# Design review: a minibinder against a Phytophthora kinase domain protein

Target sequence: MPDGKINLWEDPVIVAARVSVDRVQLGAMIGRGGFGEVYRGRYRDQDVAVKTLLPDKRKDLVQIQAFLSEIRLMATMEHPCIVQFVGVAWESLGDLCCVTEFMAGGDLRSLLNDYRANGDPEGMDAGKVEIAYRVAYALAYLHSLEPAVLHRDLKSRNILLTESLDAKITDFGTSRTRSNETMTAGVGSWMWMAPEVMVGGRYDEKADVFSFGVVLSELDTHELPYSHAKEGGSSEAAMMQMMSMGKLRVRFSRFTDPDMVLFAESCVSVDPHERPTAAEVLYYFQKAMKQQH

Starting binder, 80 residues: MKKKSKEERQKEFLEILKNIPKLSFEEFAKKLRNSDLTKSQLRSLLQKYKSQAIKEHGTDISFLKKSLKKLYKEVMKRFK

Here is the predicted structure of the unmutated complex.
Amino acid sequence: MPDGKINLWEDPVIVAARVSVDRVQLGAMIGRGGFGEVYRGRYRDQDVAVKTLLPDKRKDLVQIQAFLSEIRLMATMEHPCIVQFVGVAWESLGDLCCVTEFMAGGDLRSLLNDYRANGDPEGMDAGKVEIAYRVAYALAYLHSLEPAVLHRDLKSRNILLTESLDAKITDFGTSRTRSNETMTAGVGSWMWMAPEVMVGGRYDEKADVFSFGVVLSELDTHELPYSHAKEGGSSEAAMMQMMSMGKLRVRFSRFTDPDMVLFAESCVSVDPHERPTAAEVLYYFQKAMKQQH
Amino acid sequence: MKKKSKEERQKEFLEILKNIPKLSFEEFAKKLRNSDLTKSQLRSLLQKYKSQAIKEHGTDISFLKKSLKKLYKEVMKRFK
């Protein structure tokens, strides 16, 4: 147990993943939030995204350790539907950054907002089914690892698109390997959170499947989850309480195949044992893509 | 004179969207290149063209992916 000091050169995963700071050309900031700052950049003739800690967190050892845990996890993953890790760069702990492929198509939430603004019809068309398939493929991969990796923050903002509009999942800052450890449920976004997690229950693979089902509602309707209840005058606190009791469900449109609506509703079952596994979700969407022909 | 009103732009968007099943890729690309559409409208149309291609050809649209990527880059350059 080091005496609270971090030596990046003694971490074999970090050293193996190192790219030279001098080879990473930073451009414009493209995102900022509690997670940190994200910049567009270039590395070896490739467009990249470069993630850093917020300036006021760059000397905070707890925040640095959390960021390194995210980087280590990303360095071990390789999947066509997960945003590709490129490397980690630093000169000091204060300028640590994570380099990934740049997803020029933006995030899914912004695409769905575009659909709403442009009057695009609701329903699960072939392109939306493909997005669901790719997310399910990534999720099945994560859950197949030993030990399983739980995403813990799956939502439309964490689904990014390439320039050919292929979906990939990102943002592993809250991801954890499966364990018996109790965790405080303050990190994920409540609208995608399973009811059992909301009331302090254990997070397992079925909680990620619930979040996936909420994303299916977003694809289908273009709306943020529970918009129907918010428009009915419910406060955010009231909606969280109703959701935690299983009394508030996401909406699905009448324009989506009824079989697919029934399946999506199983993903958001209040009882986690009634939810399919990620592998079963993947199989369903593999079949759904073939039937689009 | 080339700058269309919001309403004229929306009519152009909906007309292209409605006709996607009838447009070849080159016809579609020409309409996007010559359009006065917003970034939002262009991204939506590109995704809807991809969706139509998946519907018609199944999940193997690899023949189209390079062309879609090129068109995306080309039409999005005007919104730096």
């Amino acid at each position: 147990m080091p005496d609270g000091k971090i030596n990046l050169w003694e971490d074999p995963v970090i050293v193996a993943a190192r790219v030279s700071v001098d080879r990473v050309q930073l451009g414009a900031m493209i995102g900022r939030g509690g997670f940190g700052e994200v910049y567009r950049g270039r590395y070896r003739d490739q467009d990249v995204a470069v993630k850093t800690l917020l300036p006021d967190k760059r000397k905070d050892l707890v925040q640095i350790q959390a960021f390194l845990s995210e980087i280590r996890l990303m360095a071990t993953m390789e999947h066509p539907c997960i945003v590709q890790f490129v490397g980690v760069a630093w000169e000091s702990l204060g300028d640590l950054c994570c380099v990934t492929e740049f997803m020029a198509g933006g995030d899914l939430r912004s695409l769905l907002n575009d659909y709403r603004a442009n009057g695009d019809p609701e329903g699960m068309d072939a392109g939306k089914v493909e997005i669901a398939y790719r997310v399910a493929y990534a999720l099945a991969y994560l859950h197949s690892l030993e030990p399983a990796v739980l995403h813990r923050d799956l939502k439309s903002r964490n689904i990014l698109l390439t320039e050919s509009l292929d979906a990939k999942i990102t943002d592993f800052g809250t991801s954890r390997t499966r364990s018996n450890e109790t965790m405080t449920a303050g990190v994920g976004s409540w609208m995608w959170m399973a009811p059992e997690v909301m009331v302090g229950g254990r997070y397992d693979e079925k909680a990620d499947v619930f979040s996936f089902g909420v994303v299916l509602s977003e694809l289908d309707t273009h709306e943020l989850p529970y918009s129907h209840a918010k428009e009915g005058g419910s406060s955010e606190a009231a909606m969280m309480q109703m959701m935690s009791m299983g009394k508030l469900r996401v909406r699905f449109s009448r324009f989506t195949d009824p079989d697919m609506v029934l399946f999506a509703e199983s993903c958001v079952s209040v009882d986690p044992h009634e939810r399919p596994t990620a592998a079963e979700v993947l199989y369903y969407f593999q079949k759904a893509m073939k039937q689009q022909h | 004179m080339k700058k269309k009103s919001k309403e004229e732009r929306q009519k152009e968007f909906l007309e292209i969207l409605k006709n996607i099943p009838k447009l070849s890729f080159e016809e579609f690309a020409k309409k996007l290149r010559n359009s006065d559409l917003t970034k939002s409208q262009l991204r939506s149309l590109l995704q809807k063209y991809k969706s139509q291609a998946i519907k018609e050809h199944g999940t193997d649209i690899s023949f189209l992916k390079k062309s879609l990527k090129k068109l995306y880059k080309e039409v999005m350059k005007r919104f730096k």

The target is a protein kinase domain-containing protein from Phytophthora. Its site combines acidic residues (Asp114, Asp120, Asp125, Glu130, Glu163, Asp166) with nonpolar surface around Leu111, Tyr115 and Leu165. The binder meets it mainly through helices 3 and 4, with helix 1 reaching target Asn118.

All structures and binding effects here are computed predictions, not measurements. Each design is compared with the template, the best binder so far, which is initially the starting sequence.

## Y72R

The predicted effect of Y72R on binding is a large reduction. Binder Tyr72, on helix 4, lies against target Ala104, Gly105, Glu163 and Leu165 and hydrogen-bonds to the Ala104 backbone. With arginine, the binder has no reliable placement. A flexible, charged chain probably cannot replace the ring's broad packing surface. The template stays.

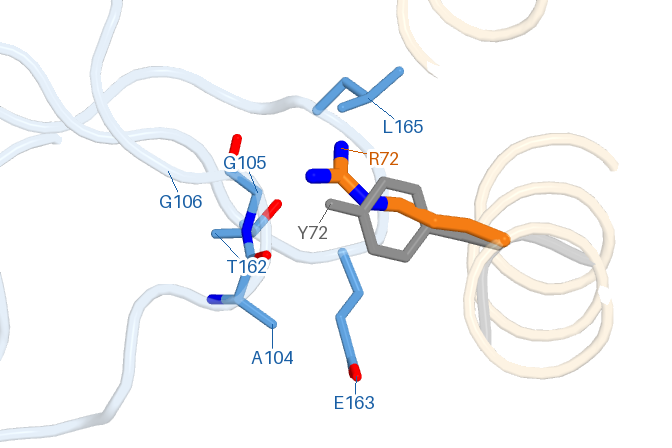
Y72R laid onto the template's pose near target Ala104, Gly105, Glu163 and Leu165, with the old side chain gray, the new one orange and target residues blue. Dashes in these pictures mark polar contacts in a single prediction; the description keeps to bonds found in a majority of the models.

## K65A, L68F and K73R

Following K65A, L68F and K73R, the binder is expected to bind less tightly. On helix 4, Ala65 gives up a salt bridge to target Asp166, Phe68 gains packing against target Ser164 and Leu165, and Arg73 keeps the bridge to target Glu163. Binder Arg43 also loses contact with target Leu111. The losses may outweigh the new packing, but no swap is isolated. None is kept.

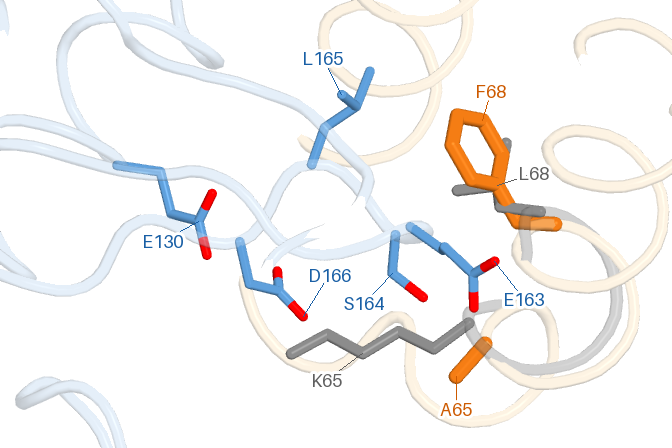
K65A and L68F beside target Ser164, Leu165 and Asp166.

## E56L

Once E56L is made, the binder is predicted to grip about as tightly as the template. Glu56, on helix 3, only grazes target His293. Leu56 hydrogen-bonds to it through the binder's backbone, while binder Tyr72 loses contact with target Gly105. The leucine side chain apparently finds nothing useful to cover, and it is not kept.

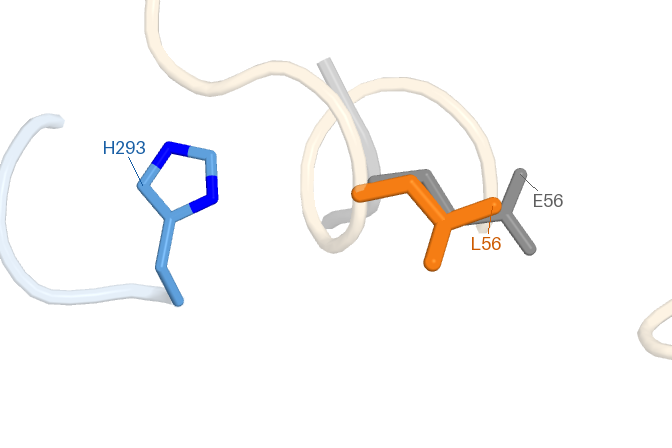
E56L next to target His293.

## R43L and S51T

The short version for R43L with S51T: much worse predicted binding. On helix 3, Arg43 forms a salt bridge with target Asp114 and hydrogen-bonds to target Gly105 and Ser110. Binder Ser51 bonds to target Asp125 and the backbone of Ala126 and Gly127. The variant cannot be placed with confidence. Leucine lacks arginine's polar groups, and threonine's methyl may crowd the target backbone, so either could be responsible. Both are dropped.

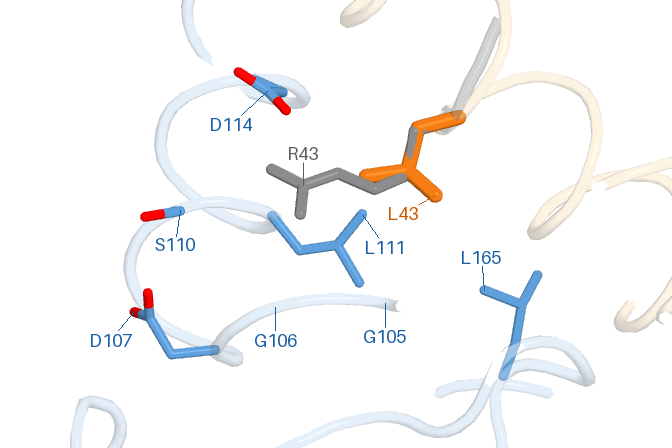
R43L among target Gly105, Ser110, Leu111 and Asp114.

## T59L and K73R

Given T59L and K73R, the binder is expected to bind better. Loop residue Thr59 touches target Met289, and the longer Leu59 also reaches target Tyr133. Arg73 preserves lysine's packing and salt bridge with target Glu163. Added nonpolar contact is the plausible explanation, although leucine is not tested alone. This design becomes the template.

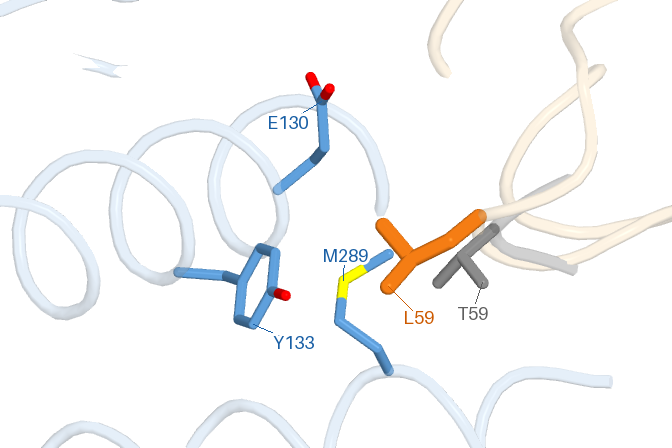
T59L near target Glu130, Tyr133 and Met289.

## R43H, K50Y and K69R

The computed effect of R43H, K50Y and K69R is a large reduction in binding. In the template, Lys50 on helix 3 pairs with target Glu130 and Asp166 and bonds to the backbone of Ser164 and Leu165, while binder Lys69 hardly meets target Glu163. No dependable complex emerges for the variant. Tyrosine removes a well-placed charge, and histidine is probably too short to reproduce the Arg43 network. The template stands.

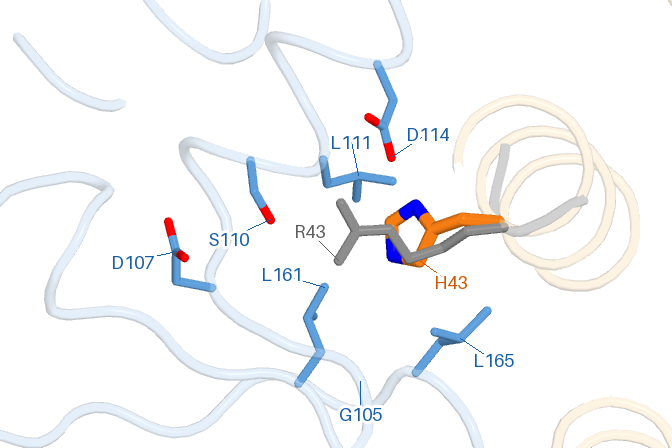
R43H laid onto the template's pose beside target Gly105, Ser110 and Asp114.

## F13M

Following F13M, the binder is predicted to bind about as tightly as the template. Either side chain rests on target Asn118 from helix 1, suggesting that this contact does not require a ring. Binder Ser40 loses a hydrogen bond to Asn118, and binder Lys48 a salt bridge to target Asp120, at no evident cost. Phe13 stays.

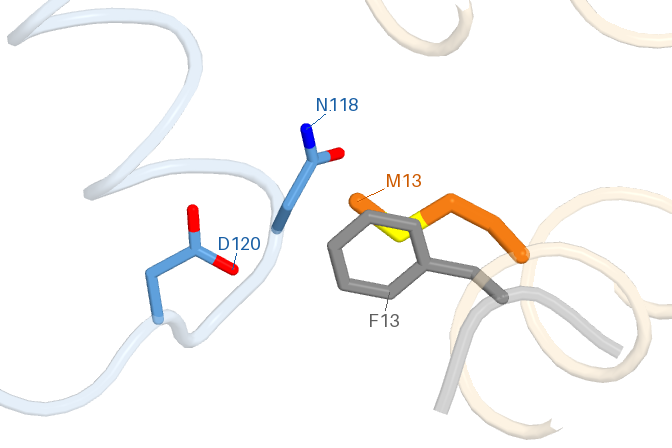
F13M beside target Asn118 and Asp120.

## K55I, K65P and R73V

Once K55I, K65P and R73V are made, the modelled grip is far looser, with no trustworthy bound arrangement. Lys55, on helix 3, only skims target Ala126, Gln292 and His293, but binder Lys65 and Arg73 form salt bridges with target Asp166 and Glu163. Removing those charges and putting proline into helix 4 may both contribute. All are discarded.

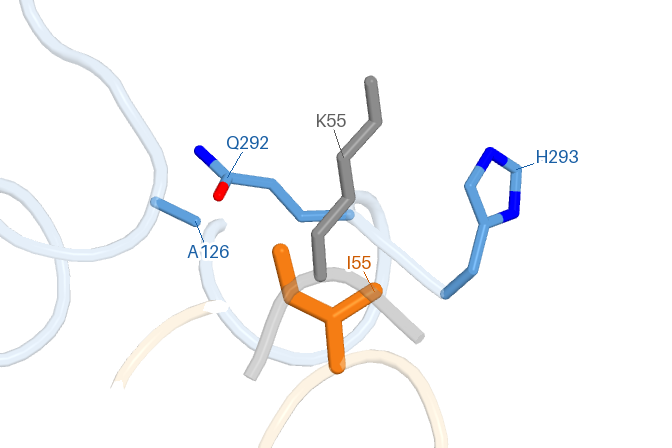
K55I near target Ala126, Gln292 and His293.

## L68P

The short version for L68P: binding is expected to be far worse. Binder Leu68 makes only marginal contact with target Glu163, yet the proline variant finds no convincing position. Proline lacks the backbone hydrogen a helix needs, so it probably distorts helix 4 and displaces neighbouring interface residues. Leu68 stays.

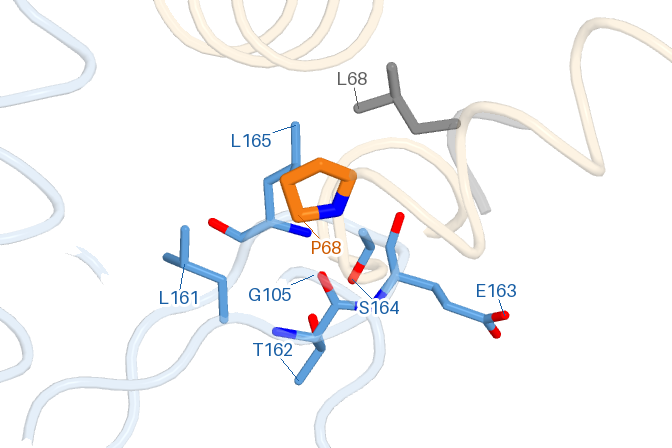
L68P laid onto the template's pose near target Glu163, Ser164 and Leu165.

## Q47M

If the binder is given Q47M, it is predicted to bind better. Gln47, on helix 3, lies against target Tyr115 and Leu165, whereas Met47 contacts target Gly127, Ile131 and Leu165. A flexible nonpolar chain seems to suit this hydrophobic patch better than an amide. The gain comes despite lost hydrogen bonds from binder Gln10 to target Asn118 and binder Ser51 to target Asp125. Met47 joins the template.

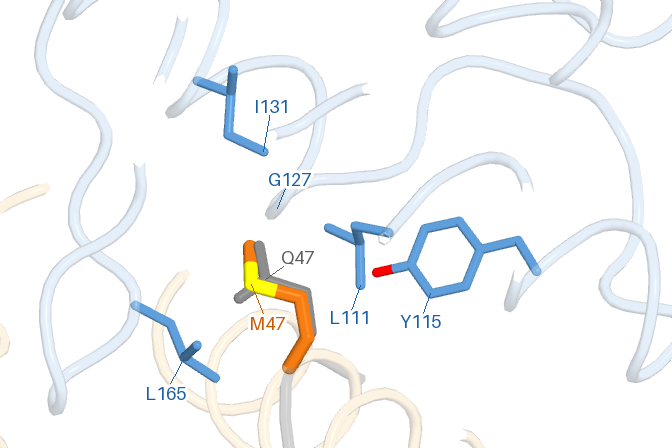
Q47M among target Tyr115, Gly127, Ile131 and Leu165.

## R43F and K50H

The predicted effect of R43F with K50H is a large reduction in binding. Phe43 sits against target Gly105, Leu111, Leu161 and Leu165, and His50 still touches Leu165, but the salt bridges and hydrogen bonds of both positions vanish. Binder Met47 also shifts from target Gly127 and Ile131 to Leu111. Nonpolar packing appears unable to repay these losses, and the template is unchanged.

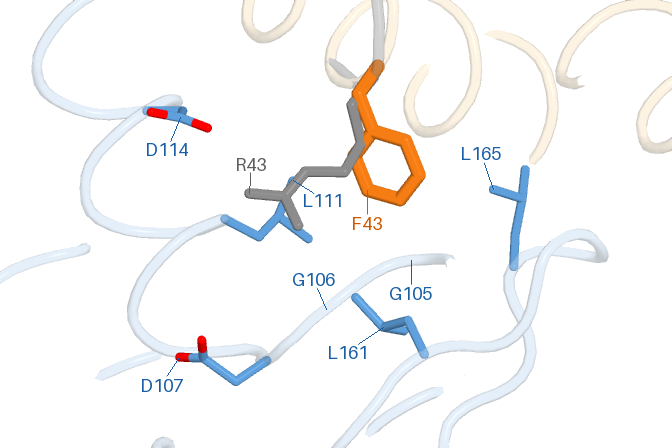
R43F among target Gly105, Leu111, Asp114, Leu161 and Leu165.

## G58R and K65R

Following G58R and K65R, computed binding is about level with the template. Loop residue Gly58 brushes target Met289, while Arg58 finds no lasting partner. Arg65 keeps the bridge to target Asp166 and adds one to Glu130, but remains near the target's positive Arg134. Elsewhere, binder Ser51 gains hydrogen bonds, while binder Lys50 and Leu59 lose packing with target Leu165 and Met289 respectively. These changes may cancel. Neither swap is kept.

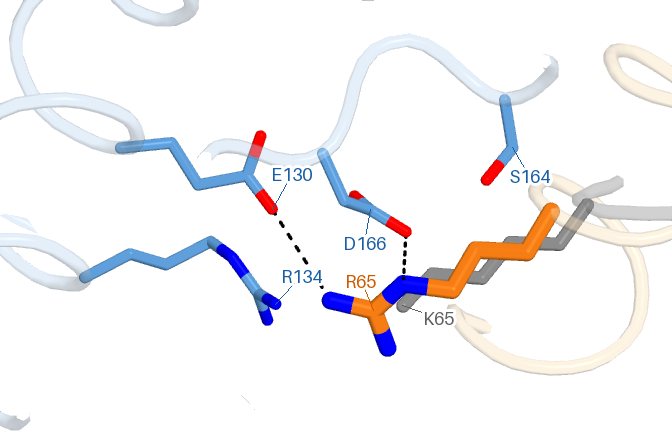
K65R beside target Glu130, Arg134, Ser164 and Asp166.

## M47N and L68E

Once M47N and L68E are made, the binder is expected to grip far more loosely, and its placement becomes uncertain. Asparagine puts a short polar group where methionine reached target Ile131 and Leu165. Glutamate brings negative charge to a position bordering target Glu163 and Ser164. Lost packing and repulsion are both plausible causes. The template holds.

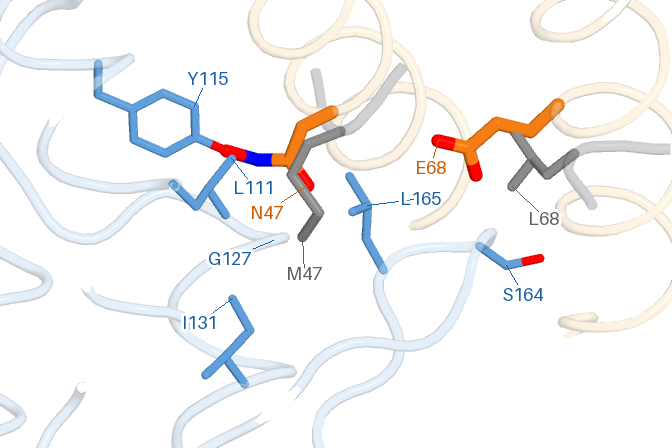
M47N and L68E near target Tyr115, Ile131, Ser164 and Leu165.

## F13Y, L14K and K69A

Given F13Y, L14K and K69A, the binder is predicted to bind better. Tyr13 retains contact with target Asn118 and adds packing and a hydrogen bond to target Asp120. Binder Leu14 has no stable partner, and Lys14 just grazes Asn118. Ala69 touches target Ser164 as well as Glu163, and binder Gln10 regains its bond to the Asn118 backbone. The tyrosine hydroxyl may help, but the credit cannot be divided. All three swaps are kept.

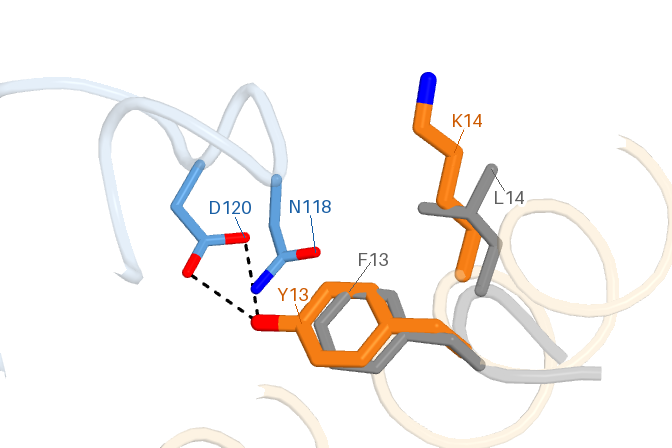
F13Y and L14K beside target Asn118 and Asp120.

## What the target wants

The best design carries F13Y, L14K, Q47M, T59L, K69A and K73R: MKKKSKEERQKEYKEILKNIPKLSFEEFAKKLRNSDLTKSQLRSLLMKYKSQAIKEHGLDISFLKKSLAKLYREVMKRFK

Its modelled interface is confident, and its predicted binding is far better than the starting binder's.

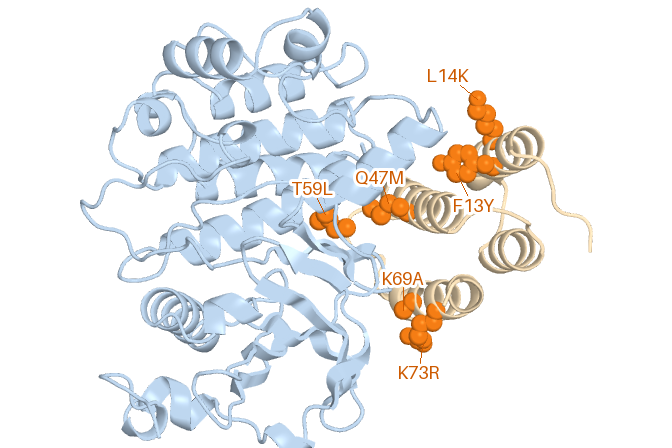
The whole final complex, with the target pale blue, the binder pale orange and side chains that differ from the start as orange spheres.

The predictions favor a nonpolar centre flanked by positive charge. On the binder, that means methionine at 47 against target Ile131 and Leu165, with Arg43 and Lys50 engaging target acids and backbone. Binder Tyr72 supplies both ring packing and a hydrogen bond. The evidence is cleanest for positions 47 and 72, where single swaps change the outcome.

Around the edge, the favored binder has tyrosine at 13, leucine at 59, alanine at 69 and basic residues at 65 and 73, though these rest on combined swaps. The predictions argue against proline in helix 4, arginine at 72, and combinations that remove the charge at 43 or 50 or make both 47 and 68 polar.